# Fitting a Helical Minibinder to a Response Regulator

How do you grip a surface that is part oil and part acid? The site on this target, a two-component system response regulator from the Bacteroidota/Chlorobiota group, mixes hydrophobic side chains with carboxylates and a stretch of loop. Covering hydrocarbon is generally favorable, while taking water away from charged and polar groups has a price.

The target sequence is: MLSRVPSHESMKTSQSTRKTILIVDDEDIIRDLMTEVVAGEGYKVLTAVNGREAVDIFKKQSSNIDLIILDMLMPEMDGKRTFEALRKISNGVKVLIATGFSQDEVVLSMLKNGANGVVNKPFHIEELLDTIASALRS

The starting design is a helical minibinder of 71 residues: MSEEEFKREIQELALALLRSKMAAFRRALEEALAEASGDDGEIEEIKEAFRKIRRPFYQAVWEFIAEIQQQ

The predicted pose of the binder on its target:
């Protein structure tokens, strides 16, 4: 059965509810690269250079941020502390963990505590974008 | 100057060049959009064309960064 309403509403939702992604990474070049890739797919992008800045931004804009990509290759204590601080602001915030290839225990702990996925560095652009889309649907 | 210091200087230069090229690519898109006459179809065509080129471009940039930082 065809529905007349979904197509018009989908267009409005697509334009009026563009998803916003906060990218947290201390490496300027990586942060710039991810910004270009993610913004080029139509997302709104905010950036933070460390966990403190990420928390400050999220405090001000938690209802406007749909997903956080949090780099765990920063000092481990910073990344875990950042995740916990973000969850205190909004328990339902969606978080992707960006990390290196051999980070098993920390990543598993973060996923067990509710992180919404993992992006391994170095990443393939298609995999990054698919993971973002998947996390936004969950 | 040590060999290690020289390698770091080359890496810094290479990364600065990559940042410059990413910024130039973004500016090219912005200029193309600014020249569009406000036709939503033309604007979307420009965005789609750049999107198709952006992915292989940024993939190559990412792989080059990984190579540089491995050194």
């Amino acid at each position: 059965m065809l529905s007349r309403v979904p197509s018009h509403e989908s267009m409005k939702t697509s334009q009026s509810t563009r998803k916003t992604i906060l990218i947290v990474d201390d490496e300027d070049i990586i942060r710039d690269l991810m910004t270009e890739v993610v913004a080029g797919e139509g997302y709104k992008v905010l950036t933070a250079v460390n966990g403190r800045e990420a928390v400050d931004i999220f405090k001000k804009q938690s209802s406007n941020i749909d997903l956080i990509i949090l780099d765990m290759l920063m000092p481990e204590m910073d990344g875990k502390r950042t995740f916990e601080a973000l969850r205190k602001i909004s328990n339902g915030v969606k978080v992707l963990i960006a990390t290196g290839f051999s980070q098993d225990e920390v990543v598993l702990s973060m996923l067990k505590n509710g992180a919404n996925g993992v992006v391994n560095k170095p990443f393939h652009i298609e995999e990054l974008l698919d993971t973002i889309a998947s996390a936004l649907r969950s | 100057m040590s060999e290690e210091e020289f390698k770091r200087e080359i890496q810094e230069l290479a990364l600065a060049l990559l940042r410059s090229k990413m910024a130039a690519f973004r500016r090219a898109l912005e200029e193309a959009l600014a020249e569009a006459s406000g036709d939503d179809g033309e604007i979307e065509e420009i965005k789609e064309a750049f999107r198709k080129i952006r992915r292989p471009f940024y993939q190559a940039v990412w792989e080059f960064i990984a190579e540089i930082q491995q050194q």

Each round applies one or two changes to the template, meaning the best design so far. All structures and binding effects here are computed, and it would take experiments to confirm them.

## Round 1: Glu44Asp and Trp62Tyr

Problem: What happens when the binder's second helix takes both Glu44Asp and Trp62Tyr?

Solution: The pair is favored by the calculation and becomes the template. Binder Trp62 lies against target Ile30, Leu33, Lys121, Pro122 and Phe123, and hydrogen-bonds to the Phe123 backbone. Tyrosine keeps all of this except the Lys121 contact. Position 44 has no lasting contact in either form, so the smaller ring is the likelier cause, though the two changes are not separated.

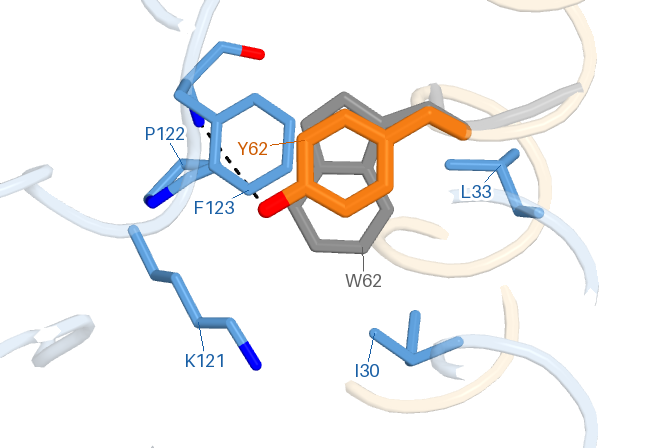
Trp62Tyr, with the old side chain in gray, the new one in orange, and target Ile30, Leu33, Lys121, Pro122 and Phe123 in blue. These views use one predicted model apiece and draw its polar contacts as dashes; some don't hold up in repeat predictions, and the text doesn't count them.

## Round 2: Leu18Met and Ile43Glu

Problem: How does the binder fare with Leu18Met in its first helix and Ile43Glu in its second?

Solution: Computed binding is about level, and the template stays. Either side chain at 18 only grazes target Ile29, and position 43 never settles against the target. The binder shifts its pose, with its Gln59 gaining a hydrogen bond to the target's Phe123 backbone and its Ile65 leaving target Ile30. These effects may offset each other.

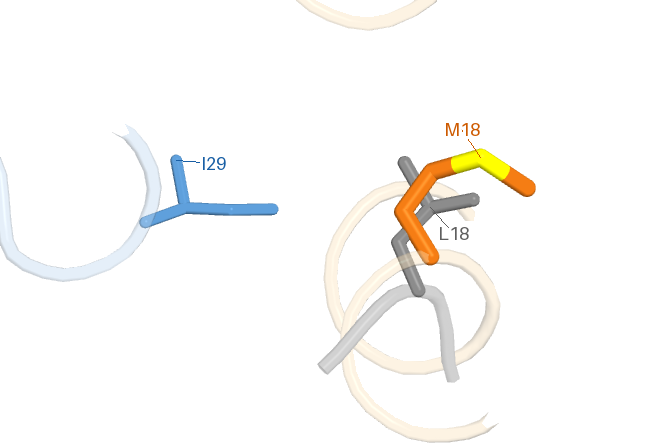
Leu18Met beside target Ile29.

## Round 3: Gln59Ser

Problem: What does Gln59Ser, a shorter polar side chain in the second helix, do?

Solution: This design is predicted to bind worse and is set aside. Binder Gln59 rests on target His124 and Ile125 and hydrogen-bonds to the Ile125 backbone. Serine merely brushes Ile125. Its hydroxyl can form hydrogen bonds, but probably cannot span this gap.

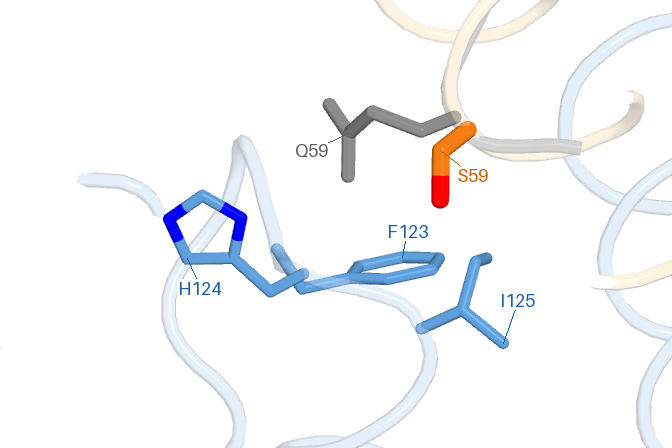
Gln59Ser with target Phe123, His124 and Ile125.

## Round 4: Glu12Lys

Problem: Does reversing a charge on the first helix, with Glu12Lys, matter?

Solution: The change is predicted to be tolerated, with no real gain, and is not kept. Neither residue holds a contact with the target. Binder Arg19 picks up a salt bridge to target Asp28, without a clear effect on the outcome.

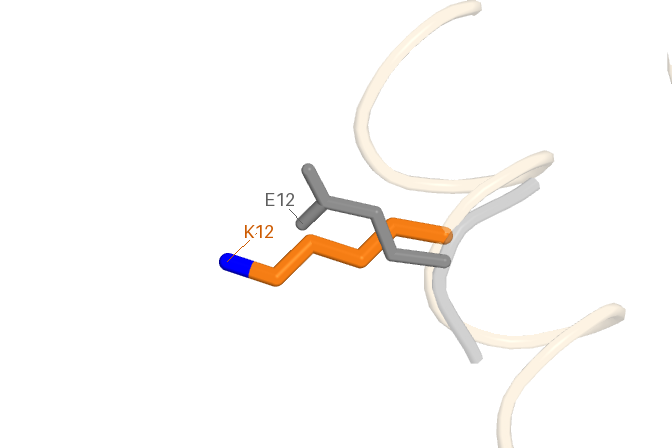
Glu12Lys, with no target residue near enough to draw.

## Round 5: Gln70Ala

Problem: What comes of Gln70Ala, near the binder's C-terminus?

Solution: Computed binding hardly moves, so the template stands. Neither glutamine nor alanine engages the target steadily, which suggests that this amide contributes little to the interface.

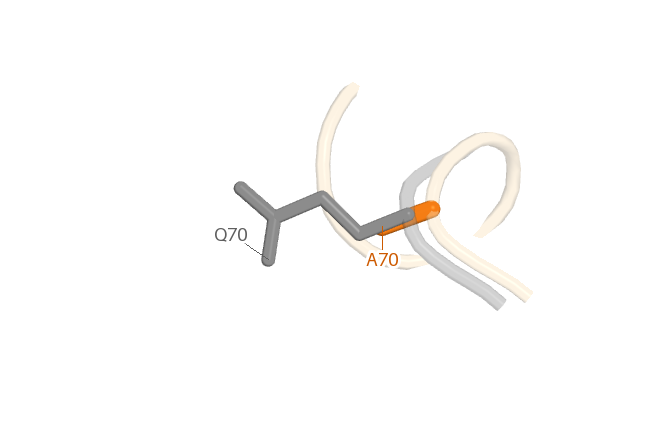
Gln70Ala, with no target residue within drawing distance.

## Round 6: Leu18Ala and Gln59Lys

Problem: How do Leu18Ala and Gln59Lys, one on each helix, work together?

Solution: They are strongly disfavored by the calculation and are dropped. In the template, binder Leu18 skims target Ile29, while Gln59 meets target His124 and bonds to the Ile125 backbone. The variant cannot be placed reliably on the target, so its contacts are unknown. Losing the glutamine is a plausible cause, but the alanine may share the blame.

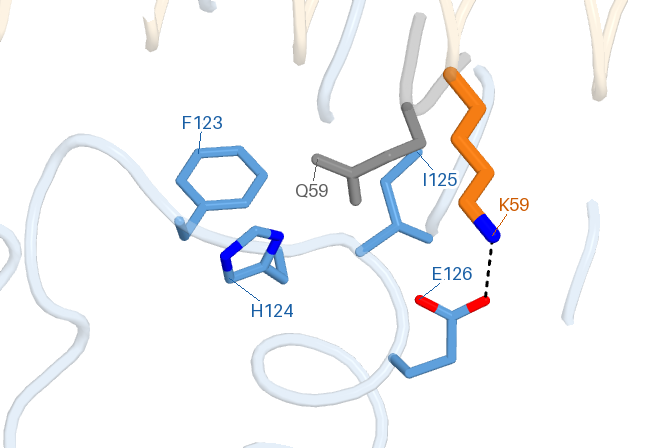
Gln59Lys with target Phe123, His124, Ile125 and Glu126.

## Round 7: Arg55Val

Problem: What if Arg55Val replaces a long cation in the second helix with a small branched hydrocarbon?

Solution: Computed binding goes up, and Val55 joins the template. Binder Arg55 forms salt bridges with target Glu41 and Glu126 and touches Leu129, whereas valine sits against target Ile125. Meanwhile, binder Arg51 takes over the bridge to Glu41, and binder Arg54 gains a hydrogen bond to the target's Gly40 backbone. The benefit may come from adding a hydrophobic contact while neighbors see to the charge.

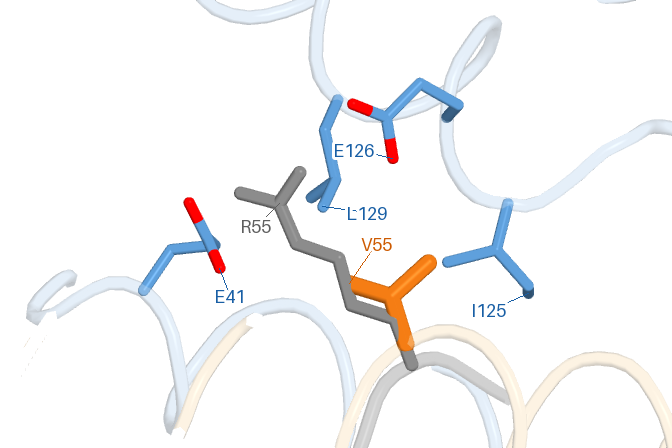
Arg55Val among target Glu41, Ile125, Glu126 and Leu129.

## Round 8: Lys47Arg

Problem: Does Lys47Arg, which swaps one positive side chain for another, make a difference?

Solution: It gives a poorer predicted binder, so lysine stays. Binder Lys47, on the second helix, has no regular partner on the target. Arginine reaches target Glu41 and hydrogen-bonds to the Gly40 backbone, and binder Gln59 adds a bond to the target's Phe123 backbone. These gains do not explain the decline.

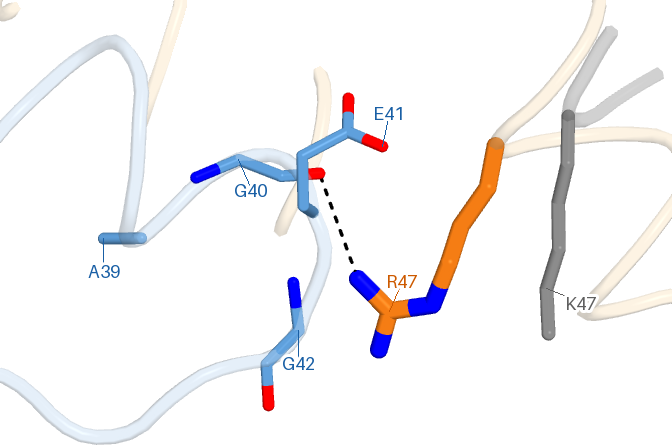
Lys47Arg near target Ala39, Gly40, Glu41 and Gly42.

## Round 9: Arg54Asn

Problem: How does the second helix respond to Arg54Asn, a short, neutral amide?

Solution: Computed binding falls sharply, and the change is discarded. Binder Arg54 lies on target Gly40, bonds to its backbone and pairs with Glu41. Asparagine holds none of these contacts, and binder Gln59 also loses its packing against target Ile125. Arginine's reach and charge probably both count here.

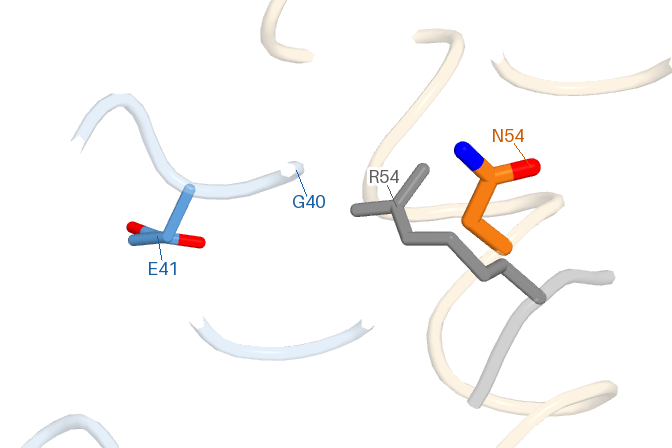
Arg54Asn opposite target Gly40 and Glu41.

## Round 10: Tyr62Thr

Problem: What follows when Tyr62Thr removes an aromatic ring from the binder?

Solution: Predicted binding is about the same, and the template keeps tyrosine. Threonine still touches target Leu33, Pro122 and Phe123, but gives up Ile30 and the hydrogen bond to the Phe123 backbone. Binder Gln59 now bonds to that backbone, which may compensate. A large ring appears to be optional.

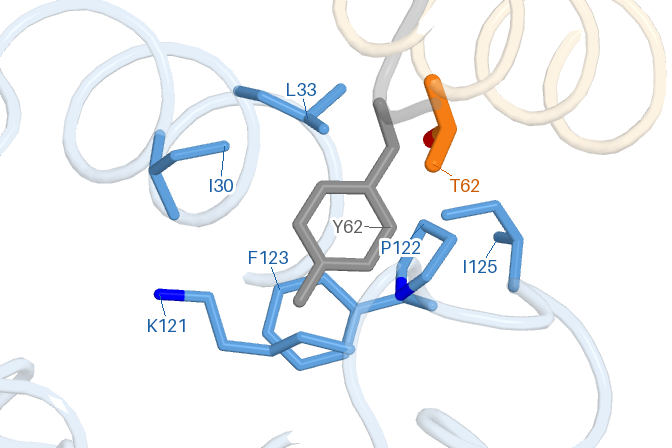
Tyr62Thr with target Ile30, Leu33, Lys121, Pro122, Phe123 and Ile125.

## Round 11: Val61Leu

Problem: What is the effect of Val61Leu, which adds a carbon to a hydrophobic residue of the second helix?

Solution: The calculation disfavors it, and valine remains. Binder Val61 fits against target Leu33, but leucine, although larger, makes only glancing contact. Binder Tyr58 loses its hold on Leu33 as well, suggesting that leucine's different branching disturbs the local fit.

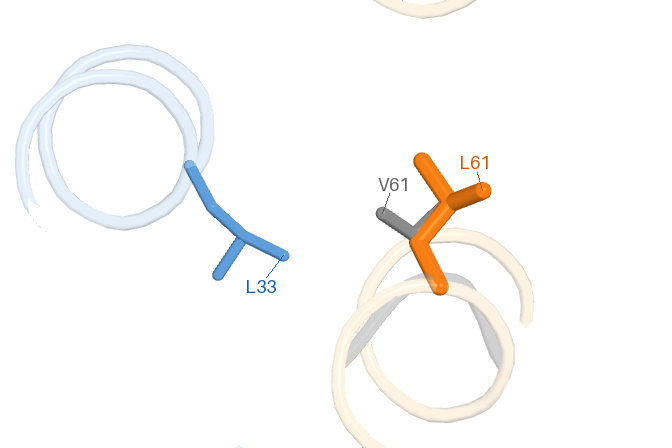
Val61Leu next to target Leu33.

## Round 12: Ile65Thr

Problem: How does Ile65Thr, still branched but now carrying a hydroxyl, fare in the second helix?

Solution: The design is predicted to bind much worse and goes no further. Binder Ile65 covers target Ile29 and Leu33, while threonine touches Ile29 and Ile30. Binder Gln69 loses its hydrogen bond to target Glu27, although Gln59 gains one to the target's Phe123 backbone. A hydroxyl is probably costly to bury among these hydrocarbons.

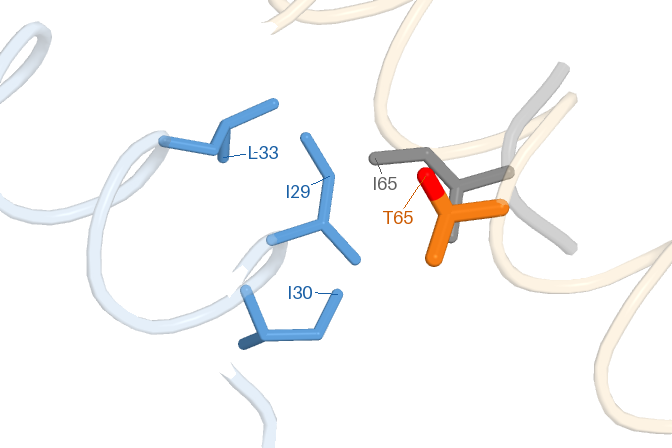
Ile65Thr against target Ile29, Ile30 and Leu33.

## Round 13: Gln59Met

Problem: What happens with Gln59Met, a nonpolar side chain of similar length?

Solution: It is predicted to be severely damaging and is not adopted. Binder Gln59 contacts target Ile125 and bonds to its backbone, but with methionine no dependable bound arrangement emerges. Length alone seems insufficient, which points to the amide's hydrogen bonding.

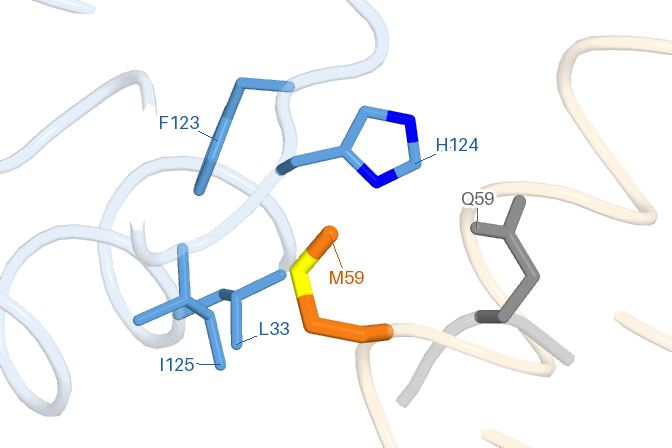
Gln59Met with target Leu33, Phe123, His124 and Ile125.

## Round 14: Leu15Ile and Gln69Glu

Problem: What do Leu15Ile in the first helix and Gln69Glu in the second do together?

Solution: Computed binding goes down, and neither is kept. Binder position 15 touches target Ile29 in both forms. At 69, a hydrogen bond to target Glu27 gives way to two negative charges close together, and binder Arg51 also loses its packing on target Glu41. Repulsion is a reasonable explanation, though a cost from isoleucine cannot be excluded.

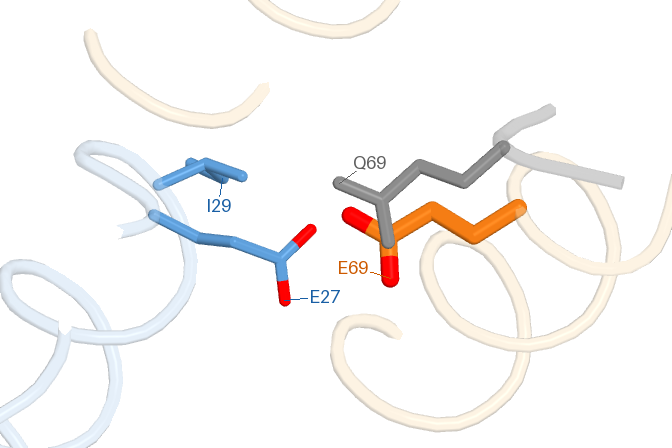
Gln69Glu near target Glu27 and Ile29.

## Round 15: Arg51Phe

Problem: How does trading charge for an aromatic ring, through Arg51Phe, affect the binder?

Solution: The result is a far poorer predicted binder, so arginine stays. Binder Arg51 forms salt bridges with target Glu41 and Glu126, whereas phenylalanine leans on Leu129 and the pose moves. Binder Arg54 leaves target Gly40 and Glu41 for Glu36. New contacts from binder Tyr58 to target Glu36 and from binder Leu18 to target Ile29 apparently cannot replace the lost charge network.

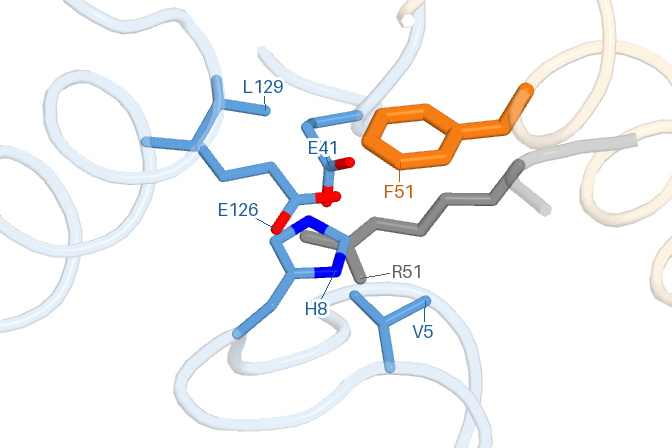
Arg51Phe, with the old binder laid onto the new pose, and target Val5, His8, Glu41, Glu126 and Leu129.

## Round 16: Gln69Phe

Problem: What does Gln69Phe do at the end of the second helix?

Solution: The variant is predicted to bind worse, leaving the template unchanged. The ring settles on target Ile29 but cannot make glutamine's hydrogen bond to target Glu27. Binder Arg54 gains a bond to the target's Val37 backbone. Together with the glutamate variant, this suggests that a partner for Glu27 is worth keeping.

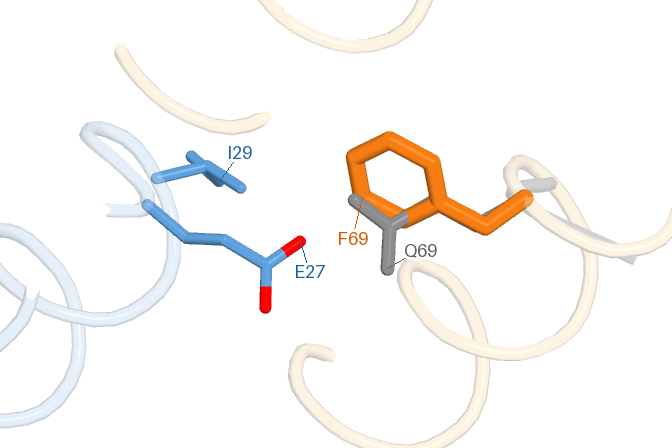
Gln69Phe beside target Glu27 and Ile29.

## Round 17: Leu15Phe

Problem: What does the same ring do on the first helix, as Leu15Phe?

Solution: This change is predicted to be advantageous and enters the template. Leucine and phenylalanine both rest on target Ile29, and no new partner appears. The broader ring may cover Ile29 more fully, but the contacts alone do not establish why it is preferred.

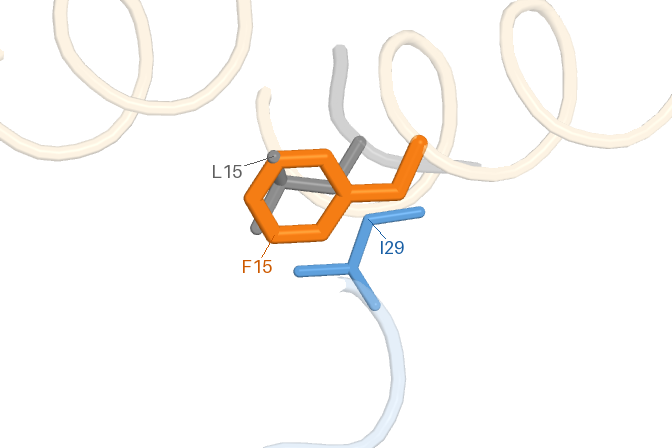
Leu15Phe against target Ile29.

## Round 18: Gln59Ser

Problem: How does Gln59Ser behave now that the template carries Val55 and Phe15?

Solution: The calculation strongly disfavors it, and glutamine is retained. Binder Gln59 still touches target Ile125 and bonds to its backbone, while the serine variant yields no trustworthy pose. As in round 3, the likely shortcoming is reach.

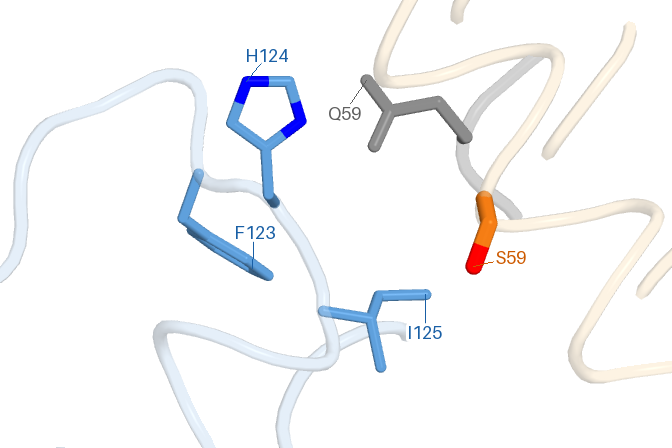
Gln59Ser alongside target Phe123, His124 and Ile125.

## Round 19: Leu18Met

Problem: What does Leu18Met do alone on the current template?

Solution: Computed binding drops steeply, and leucine stays. Binder Leu18 has no persistent target contact here, but methionine reaches target Leu33 and the binder repositions. Its Gln59 and Ala66 gain contacts with target His124 and Pro122, respectively. However, binder Arg26 loses packing on target Glu36, and binder Arg51 and Arg54 lose their respective salt bridges to target Asp130 and Glu41. Those losses may explain the drop. The level result in round 2 involves a different template and a second change.

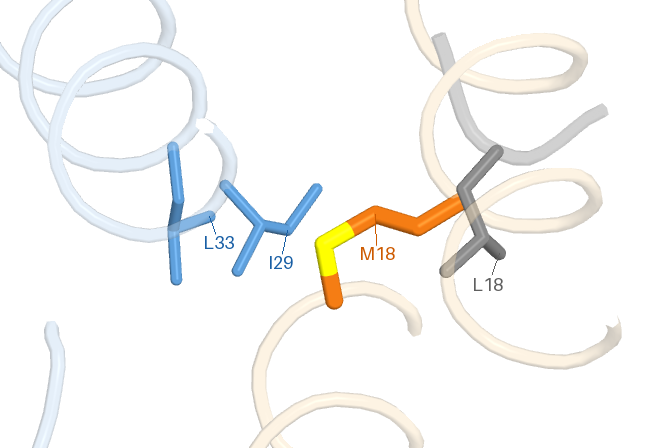
Leu18Met with target Ile29 and Leu33.

## The final design

The best design is the template from round 17, carrying Leu15Phe, Glu44Asp, Arg55Val and Trp62Tyr. It is predicted to bind far better than the start, and its interface is modelled with confidence.

Its sequence is: MSEEEFKREIQELAFALLRSKMAAFRRALEEALAEASGDDGEIDEIKEAFRKIRVPFYQAVYEFIAEIQQQ

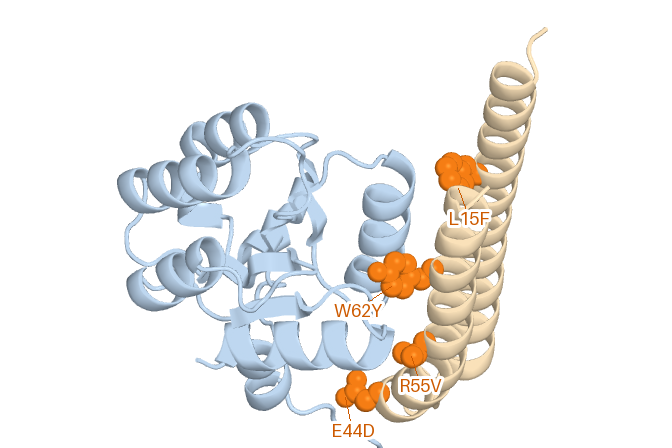
The whole final complex, with the target in pale blue, the binder in pale orange, and side chains that differ from the start as orange spheres.

## What this target wants from a binder

The predictions favor well-fitted hydrophobic cover for target Ile29, Ile30 and Leu33, supplied by binder Phe15, Met22, Tyr58, Val61, Tyr62 and Ile65. Phenylalanine is preferred to leucine at 15, valine to leucine at 61, and isoleucine strongly to threonine at 65. Position 62 accepts tyrosine or threonine. At 55, valine against target Ile125 is preferred to arginine.

They also favor specific polar partners. Binder Gln59 bonds to the target's Ile125 backbone, and every design that replaces it has poorer computed binding. Binder Gln69 offers target Glu27 a neutral hydrogen-bond donor. Arginines at 51 and 54 engage target Glu41, along with Asp130 and the Gly40 backbone, respectively. Binder Arg19 and Arg26 pair with target Asp32 and Glu36, though no round varies them.

The calculations argue against removing the arginines at 51 and 54, placing an acid beside target Glu27, or installing methionine at 18 or arginine at 47. The last two both create new contacts yet lower predicted binding, so an added contact is best judged by how the whole interface fares.